Student: A phenylalanine in one of the target's loops lies against several of the binder's side chains. The target is a peptidase S8 pro-domain-containing protein from Bursaphelenchus, possibly just one domain of it, and the binder is a nanobody.

Target: MADQVTLKLKEADDNKAKEVAELYGFEVKGESFMESHYFLHYSNPSLTVEQKQTQLEQLNSDPFVHWAKSTSPKSV

Starting nanobody: QVQLVESGGGLVQAGDSLRLSCAASGRTSSLLAMGWFRQAPGKERERVASIILGLGITDYADSVKGRFTISRDNAKRTLYLQMNTLKPEDTAVYYCAAIDDDGRIYWGQGTQVTVSS

Modelled complex:
Amino acid sequence: MADQVTLKLKEADDNKAKEVAELYGFEVKGESFMESHYFLHYSNPSLTVEQKQTQLEQLNSDPFVHWAKSTSPKSV
Amino acid sequence: QVQLVESGGGLVQAGDSLRLSCAASGRTSSLLAMGWFRQAPGKERERVASIILGLGITDYADSVKGRFTISRDNAKRTLYLQMNTLKPEDTAVYYCAAIDDDGRIYWGQGTQVTVSS
């Protein structure tokens, strides 16, 4: 399971993105590149695949979250 | 560590089309997203179009929806912006940008697009 997650909030809010990420065990990486989208890492890199999946599911249940999905770095 | 070079800008008339290209080189295997931004004289830089590379999800500014299309050619490591039905309001310097998996943002030098009435 990748260590990268893309978060889309229901509204653009950089502070809310940081608050929500931290609440569910993630860190926001960098500034917002796309409106309402944020790139996150798991705060604990030693999580098992099952633990990573659980944290992602919990993040997706948050009322401010539109969706969150695992992402992998890619070439253009 | 990533170099972005835009091309394809120019002077055109309202209603014309242009295609911008952004050639990426260097360490391009660790990118999360790429996009096009623009800045007109006296205005703040604004997002125009972007794509999340691993998901294929695109996003467009309201002012360009239906007229502009972002796309890419993986083999050429090139990002495109097809701009149709150009308006004088689209006049700006257009920048290619990319964000890597460490959150670092890379910018190209920009290419001028001027749309005359």
């Amino acid at each position: 399971m990748a260590d990268q997650v893309t978060l889309k909030l229901k509204e653009a809010d950089d502070n809310k993105a940081k608050e929500v990420a931290e609440l569910y065990g993630f860190e926001v990486k960098g500034e917002s590149f796309m409106e309402s989208h944020y790139f996150l890492h798991y705060s604990n890199p030693s999580l098992t695949v099952e633990q990573k999946q659980t944290q992602l599911e919990q993040l997706n249940s948050d009322p401010f979250v539109h969706w969150a999905k695992s992402t992998s770095p890619k070439s253009v | 560590q990533v170099q972005l070079v835009e091309s394809g800008g120019g002077l055109v008339q309202a209603g014309d089309s242009l295609r911008l290209s952004c050639a990426a080189s260097g360490r391009t295997s660790s990118l999360l997203a790429m996009g096009w931004f623009r800045q007109a004289p006296g205005k703040e830089r604004e997002r125009v179009a972007s794509i999340i590379l691993g998901l294929g999800i695109t996003d467009y500014a309201d002012s360009v929806k239906g007229r502009f299309t972002i796309s890419r050619d993986n083999a050429k490591r090139t990002l495109y912006l097809q701009m149709n039905t150009l308006k004088p309001e689209d006049t700006a310097v257009y920048y290619c940008a990319a964000i890597d998996d460490d959150g670092r943002i890379y910018w190209g030098q920009g290419t001028q697009v001027t749309v005359s009435s």

Tutor: That residue is the target's Phe33. Beside it, the binder covers strand residues such as Phe39 and Trp67, and the loop from Thr71 to Val76. Numbering is sequential along each chain, not an antibody scheme. All structures and binding effects here are computational predictions, with no experimental measurements behind them. Each variant carries one binder substitution and is compared with the template, the best design so far.

Student: What impact does Leu31Met, in CDR1, have on binding strength?

Tutor: Predicted strength is essentially unaffected. Either residue makes a backbone hydrogen bond with the target's Lys74, which needs no particular side chain. Methionine also reaches the target's Val76, but the binder's Leu53 loses that contact.

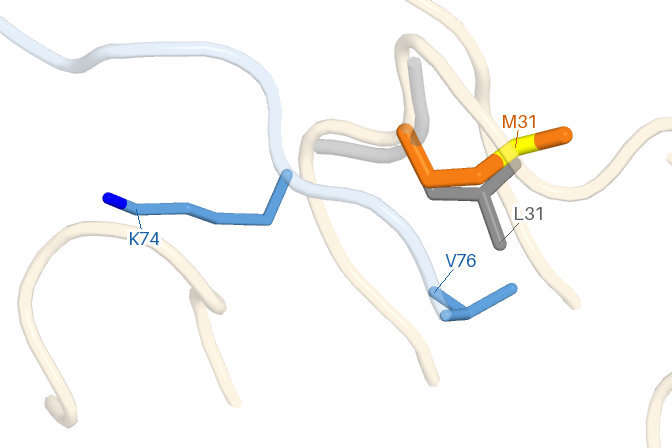
Leu31Met near the target's Lys74 and Val76, with the old side chain gray, the new one orange and target residues blue. Here and below, any dashes link polar atoms that lie close in one sampled model; the description keeps to bonds found in a majority of the models.

Student: In what direction, if any, does Ala33Gly in CDR1 move binding?

Tutor: It stays put in the prediction. Alanine rests against the target's Phe33 and Phe39, which glycine only grazes. New contacts from the binder's Ile52 and Leu55 may make up for the missing methyl group.

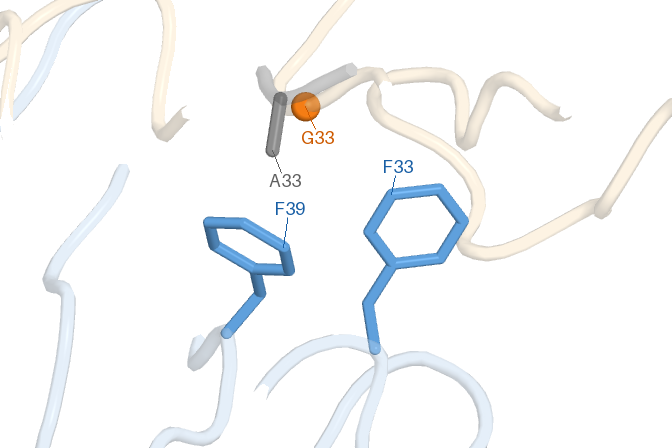
Ala33Gly with the target's Phe33 and Phe39.

Student: Is the interaction likely to be reinforced by Ile99Val in CDR3?

Tutor: No, it is likely left as is. Valine is a carbon shorter but still lies against the target's Phe33 and Phe39, so that carbon seems dispensable.

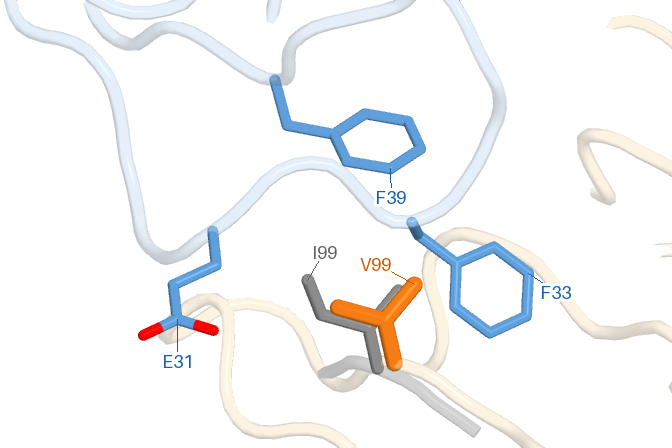
Ile99Val with the target's Glu31, Phe33 and Phe39.

Student: How does Ala97Phe, also in CDR3, affect binding strength?

Tutor: Predicted strength decreases. Alanine sits against the target's Phe33, yet the larger ring hardly reaches it, and the binder's framework Phe37 loses its hold there too. Probably the ring doesn't fit and shifts its neighbours.

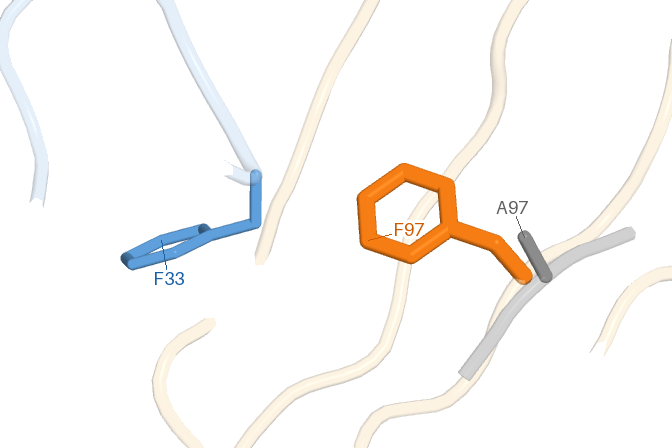
Ala97Phe beside the target's Phe33.

Student: Which way does Gly35Tyr, at the end of CDR1, move binding?

Tutor: Sharply downward in the prediction. Glycine just brushes the target's Phe33, and with tyrosine no reliable bound arrangement emerges. That leaves no new contacts to interpret, though crowding is plausible.

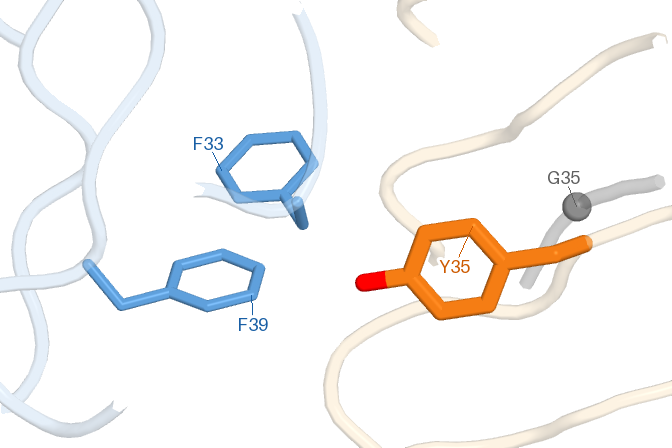
Gly35Tyr with the target's Phe33 and Phe39.

Student: Does Met34Gln in CDR1 reinforce the interaction?

Tutor: No, it is likely undermined. The binder's methionine lies against the target's Val76, whereas glutamine loses that contact and only skims the target's Phe33. A polar amide appears a poor replacement for a nonpolar side chain here.

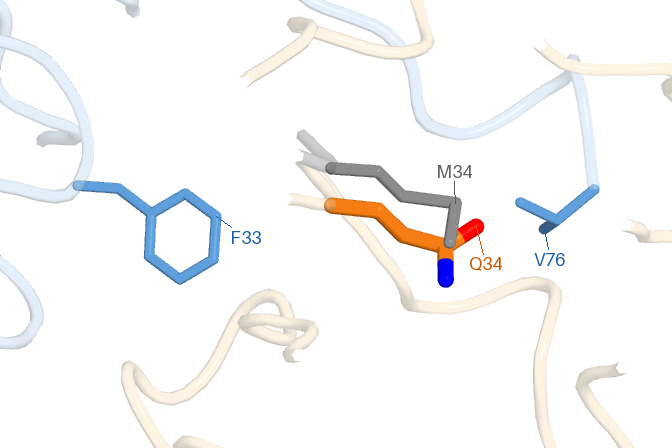
Met34Gln with the target's Phe33 and Val76.

Student: What is the effect of Gly35Pro?

Tutor: Computed binding strength decreases. Proline, like glycine, scarcely meets the target's Phe33, and the binder's Phe37 comes away from that ring. Together with tyrosine, this suggests the position needs glycine's small size or backbone freedom.

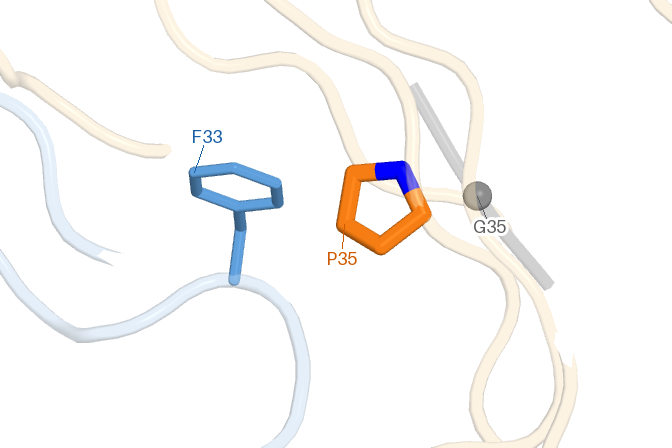
Gly35Pro beside the target's Phe33.

Student: Where does Ile105Arg in CDR3 take binding?

Tutor: Upward in the prediction, so this variant becomes the template. Isoleucine rests on the target's Phe33, while arginine only lightly touches that ring and the target's Glu31. The binder's Ile52 and Leu55 gain contacts, but they gain the same ones with Ala33Gly to no benefit, so the contacts don't explain the improvement well.

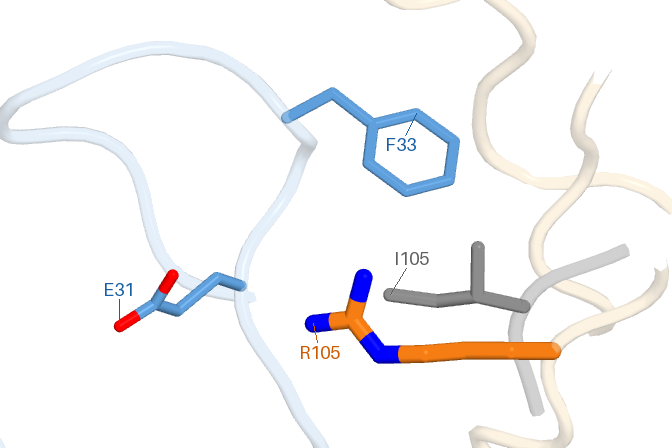
Ile105Arg with the target's Glu31 and Phe33.

Student: Is Ser30Asp in CDR1 likely to strengthen the interaction?

Tutor: No, it is likely left as is. Both residues sit at the fringe of the target's Pro73 and Lys74. Aspartate could in principle pair with that lysine, but no salt bridge appears.

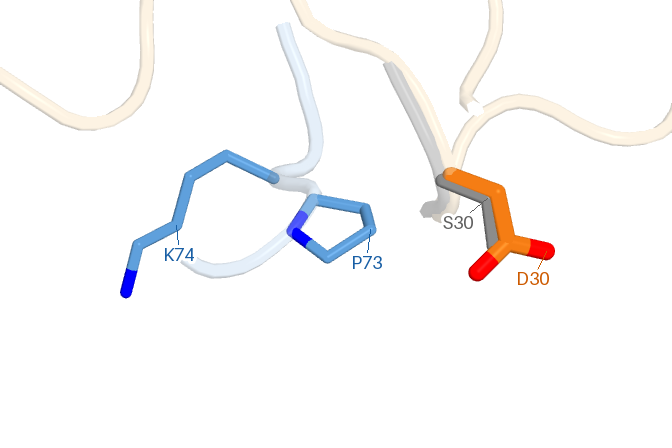
Ser30Asp with the target's Pro73 and Lys74.

Student: What does Ile52Thr in CDR2 do to binding strength?

Tutor: Predicted strength falls steeply. Isoleucine contacts the target's Ser32, Met34, His37 and Phe39, and threonine yields no dependable model of the complex. The smaller side chain may be unable to fill this space.

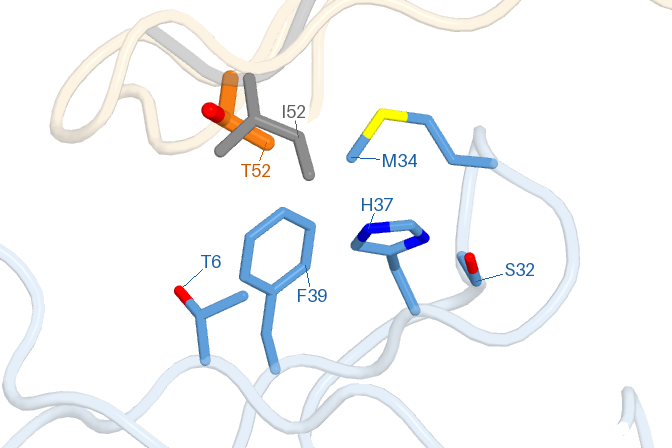
Ile52Thr with the target's Thr6, Ser32, Met34, His37 and Phe39.

Student: In what direction does Ala33Trp move binding?

Tutor: Far downward, by prediction. In this template alanine touches the target's Ser32 and Phe39. Tryptophan meets the target's Phe33 and Phe39, but the binder's Phe37 loses its packing on Phe33, and its Arg47 loses a hydrogen bond to that residue's backbone. Since glycine is tolerated, bulk is the likely problem.

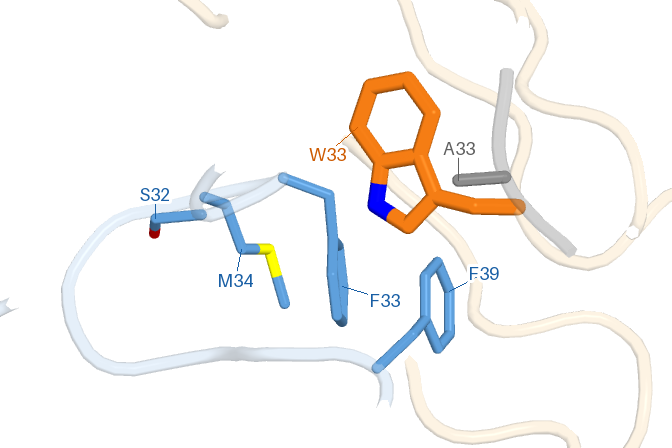
Ala33Trp with the target's Ser32, Phe33, Met34 and Phe39.

Student: Would Arg105Phe reinforce the interaction?

Tutor: No, it is likely left as is, and arginine stays. Phenylalanine lies more fully against the target's Glu31 and Phe33, while the binder's Ile52 and Leu55 give up their added contacts. An uncharged ring doing about as well suggests that positive charge isn't essential here.

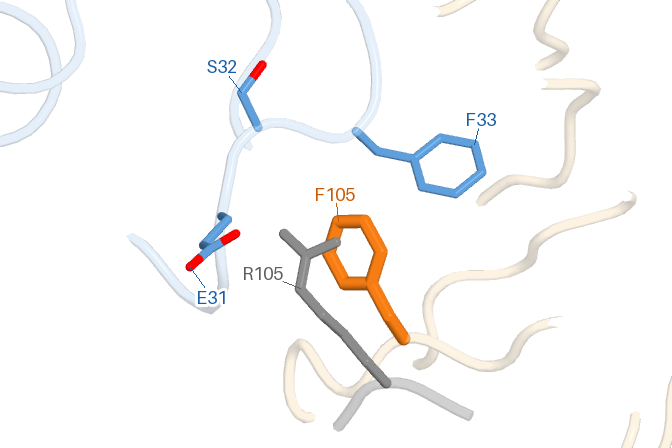
Arg105Phe with the target's Glu31, Ser32 and Phe33.

Student: What is the impact of Leu53Phe in CDR2?

Tutor: Modelled binding strength decreases. Leucine nestles against the target's Lys74 and Val76, but phenylalanine finds no lasting contact. The binder's Leu31 and Asn74 also lose their backbone-directed hydrogen bonds to those residues, so the ring may push this end of the target away.

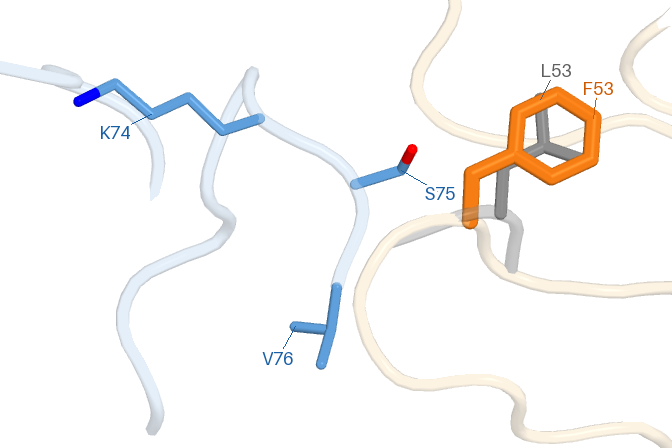
Leu53Phe with the target's Lys74, Ser75 and Val76.

Student: Which way does binding go with Gly54Lys, next along CDR2?

Tutor: Steeply downward in the prediction. Glycine lightly touches the target's Ser72 and Lys74. Lysine reaches the target's Thr71, but the binder's Leu31 and Leu53 both lose their hold on Lys74. Repulsion between the lysines is a reasonable inference.

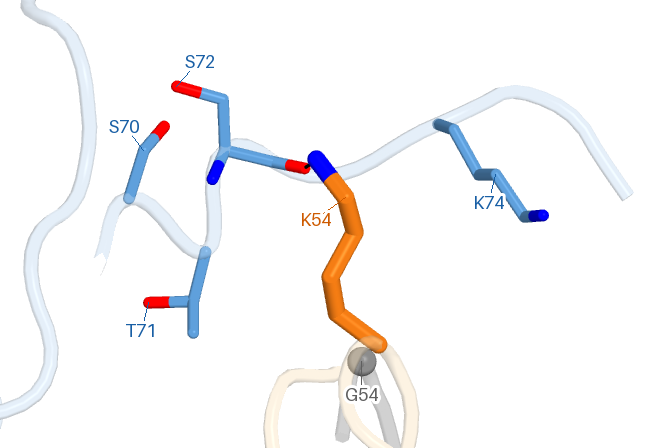
Gly54Lys with the target's Ser70, Thr71, Ser72 and Lys74.

Student: Is the interaction likely to gain from Ile99Arg?

Tutor: No, it is likely left as is. Isoleucine here contacts the target's Ser32 and Phe33. Arginine keeps Phe33, adds Gly30, Glu31 and Phe39, and hydrogen bonds to the backbone of the target's Lys29 and Glu31. The cost of taking a flexible, charged side chain out of water may cancel those gains.

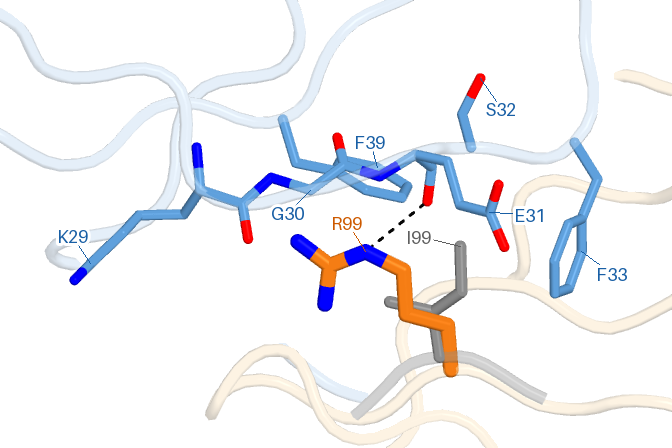
Ile99Arg with the target's Lys29 through Phe33, and Phe39.

Student: How does Arg105His affect binding strength?

Tutor: Predicted strength is about unchanged. Where arginine makes glancing contact, histidine settles against the target's Gly30, Glu31 and Phe33 and hydrogen bonds to the Glu31 backbone. Arginine, phenylalanine and histidine all reach Glu31, so reach may matter more than any one chemistry.

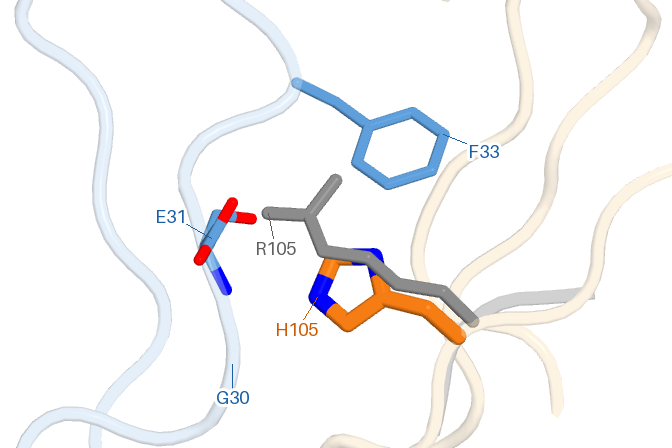
Arg105His with the target's Gly30, Glu31 and Phe33.

Student: In what direction, if any, does Gly54Asp move binding?

Tutor: Upward in the prediction, and it joins Arg105 in the template. In place of glycine's faint contacts, aspartate lies against the target's Thr71 and Lys74, hydrogen bonds to the Ser72 backbone and forms a salt bridge with Lys74. Given the opposite result with lysine, charge matching is the likely reason.

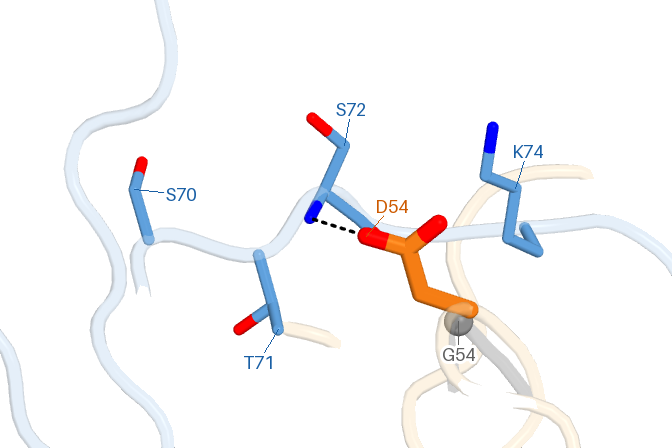
Gly54Asp with the target's Ser70, Thr71, Ser72 and Lys74.

Student: Does Ile51Leu in CDR2 reinforce the interaction?

Tutor: No, it is likely left as is. Either isomer only grazes the target's Met34. The binder's Arg72 gains a hydrogen bond to the backbone of the target's Ser75, without evident benefit.

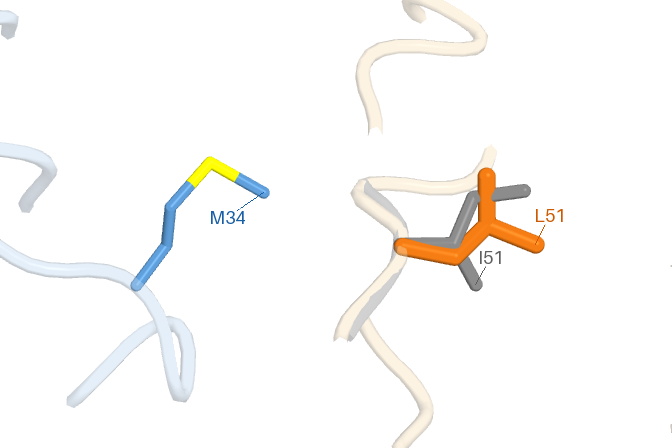
Ile51Leu beside the target's Met34.

Student: What impact does Ile52His have?

Tutor: Predicted binding strength increases, and the substitution is kept. Isoleucine contacts the target's Met34, His37 and Phe39. Histidine keeps Met34 and Phe39, adds Thr6 and Thr71, and hydrogen bonds to Thr6. The binder's Asp101 also gains a hydrogen bond to the target's His41, though a few other contacts go. Unlike threonine, histidine seems large enough to fill the space while offering a polar partner.

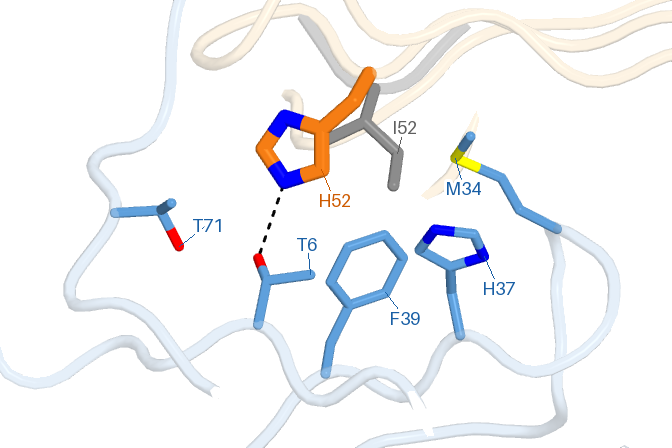
Ile52His with the target's Thr6, Met34, His37, Phe39 and Thr71.

Student: Which design is best overall?

Tutor: The one combining Ile105Arg, Gly54Asp and Ile52His. Its predicted binding is far better than the starting nanobody's, and its interface is modelled with confidence.

Final nanobody: QVQLVESGGGLVQAGDSLRLSCAASGRTSSLLAMGWFRQAPGKERERVASIHLDLGITDYADSVKGRFTISRDNAKRTLYLQMNTLKPEDTAVYYCAAIDDDGRRYWGQGTQVTVSS

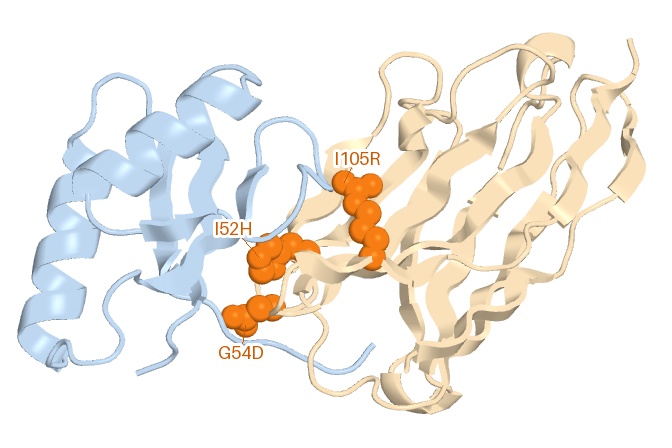
The whole final complex, with the target pale blue, the binder pale orange and side chains that differ from the start as orange spheres.

Student: So what does this target want from a binder?

Tutor: Around the target's Phe33 and Phe39, the predictions favor a close-fitting, mostly nonpolar surface: the binder's Ala33, Phe37, Ala97 and Ile99, with Gly35 alongside. Position 99 accepts valine or arginine too. At binder position 105 they favor a side chain reaching the target's Glu31. Arginine hydrogen bonds to the backbone there in the final model, but phenylalanine and histidine do about as well.

In CDR2 they favor His52, which combines packing with a hydrogen bond to the target's Thr6, and a negative charge at 54 facing the target's Lys74. The binder's Leu53 and Met34 are best left nonpolar and as they are, against the target's Lys74 and Val76 respectively.

The predictions disfavor large rings at binder positions 33, 35, 53 and 97, proline at 35, glutamine at 34, threonine at 52 and lysine at 54. Extra contacts alone are a poor guide, because a side chain that displaces its neighbours can lose more than it adds.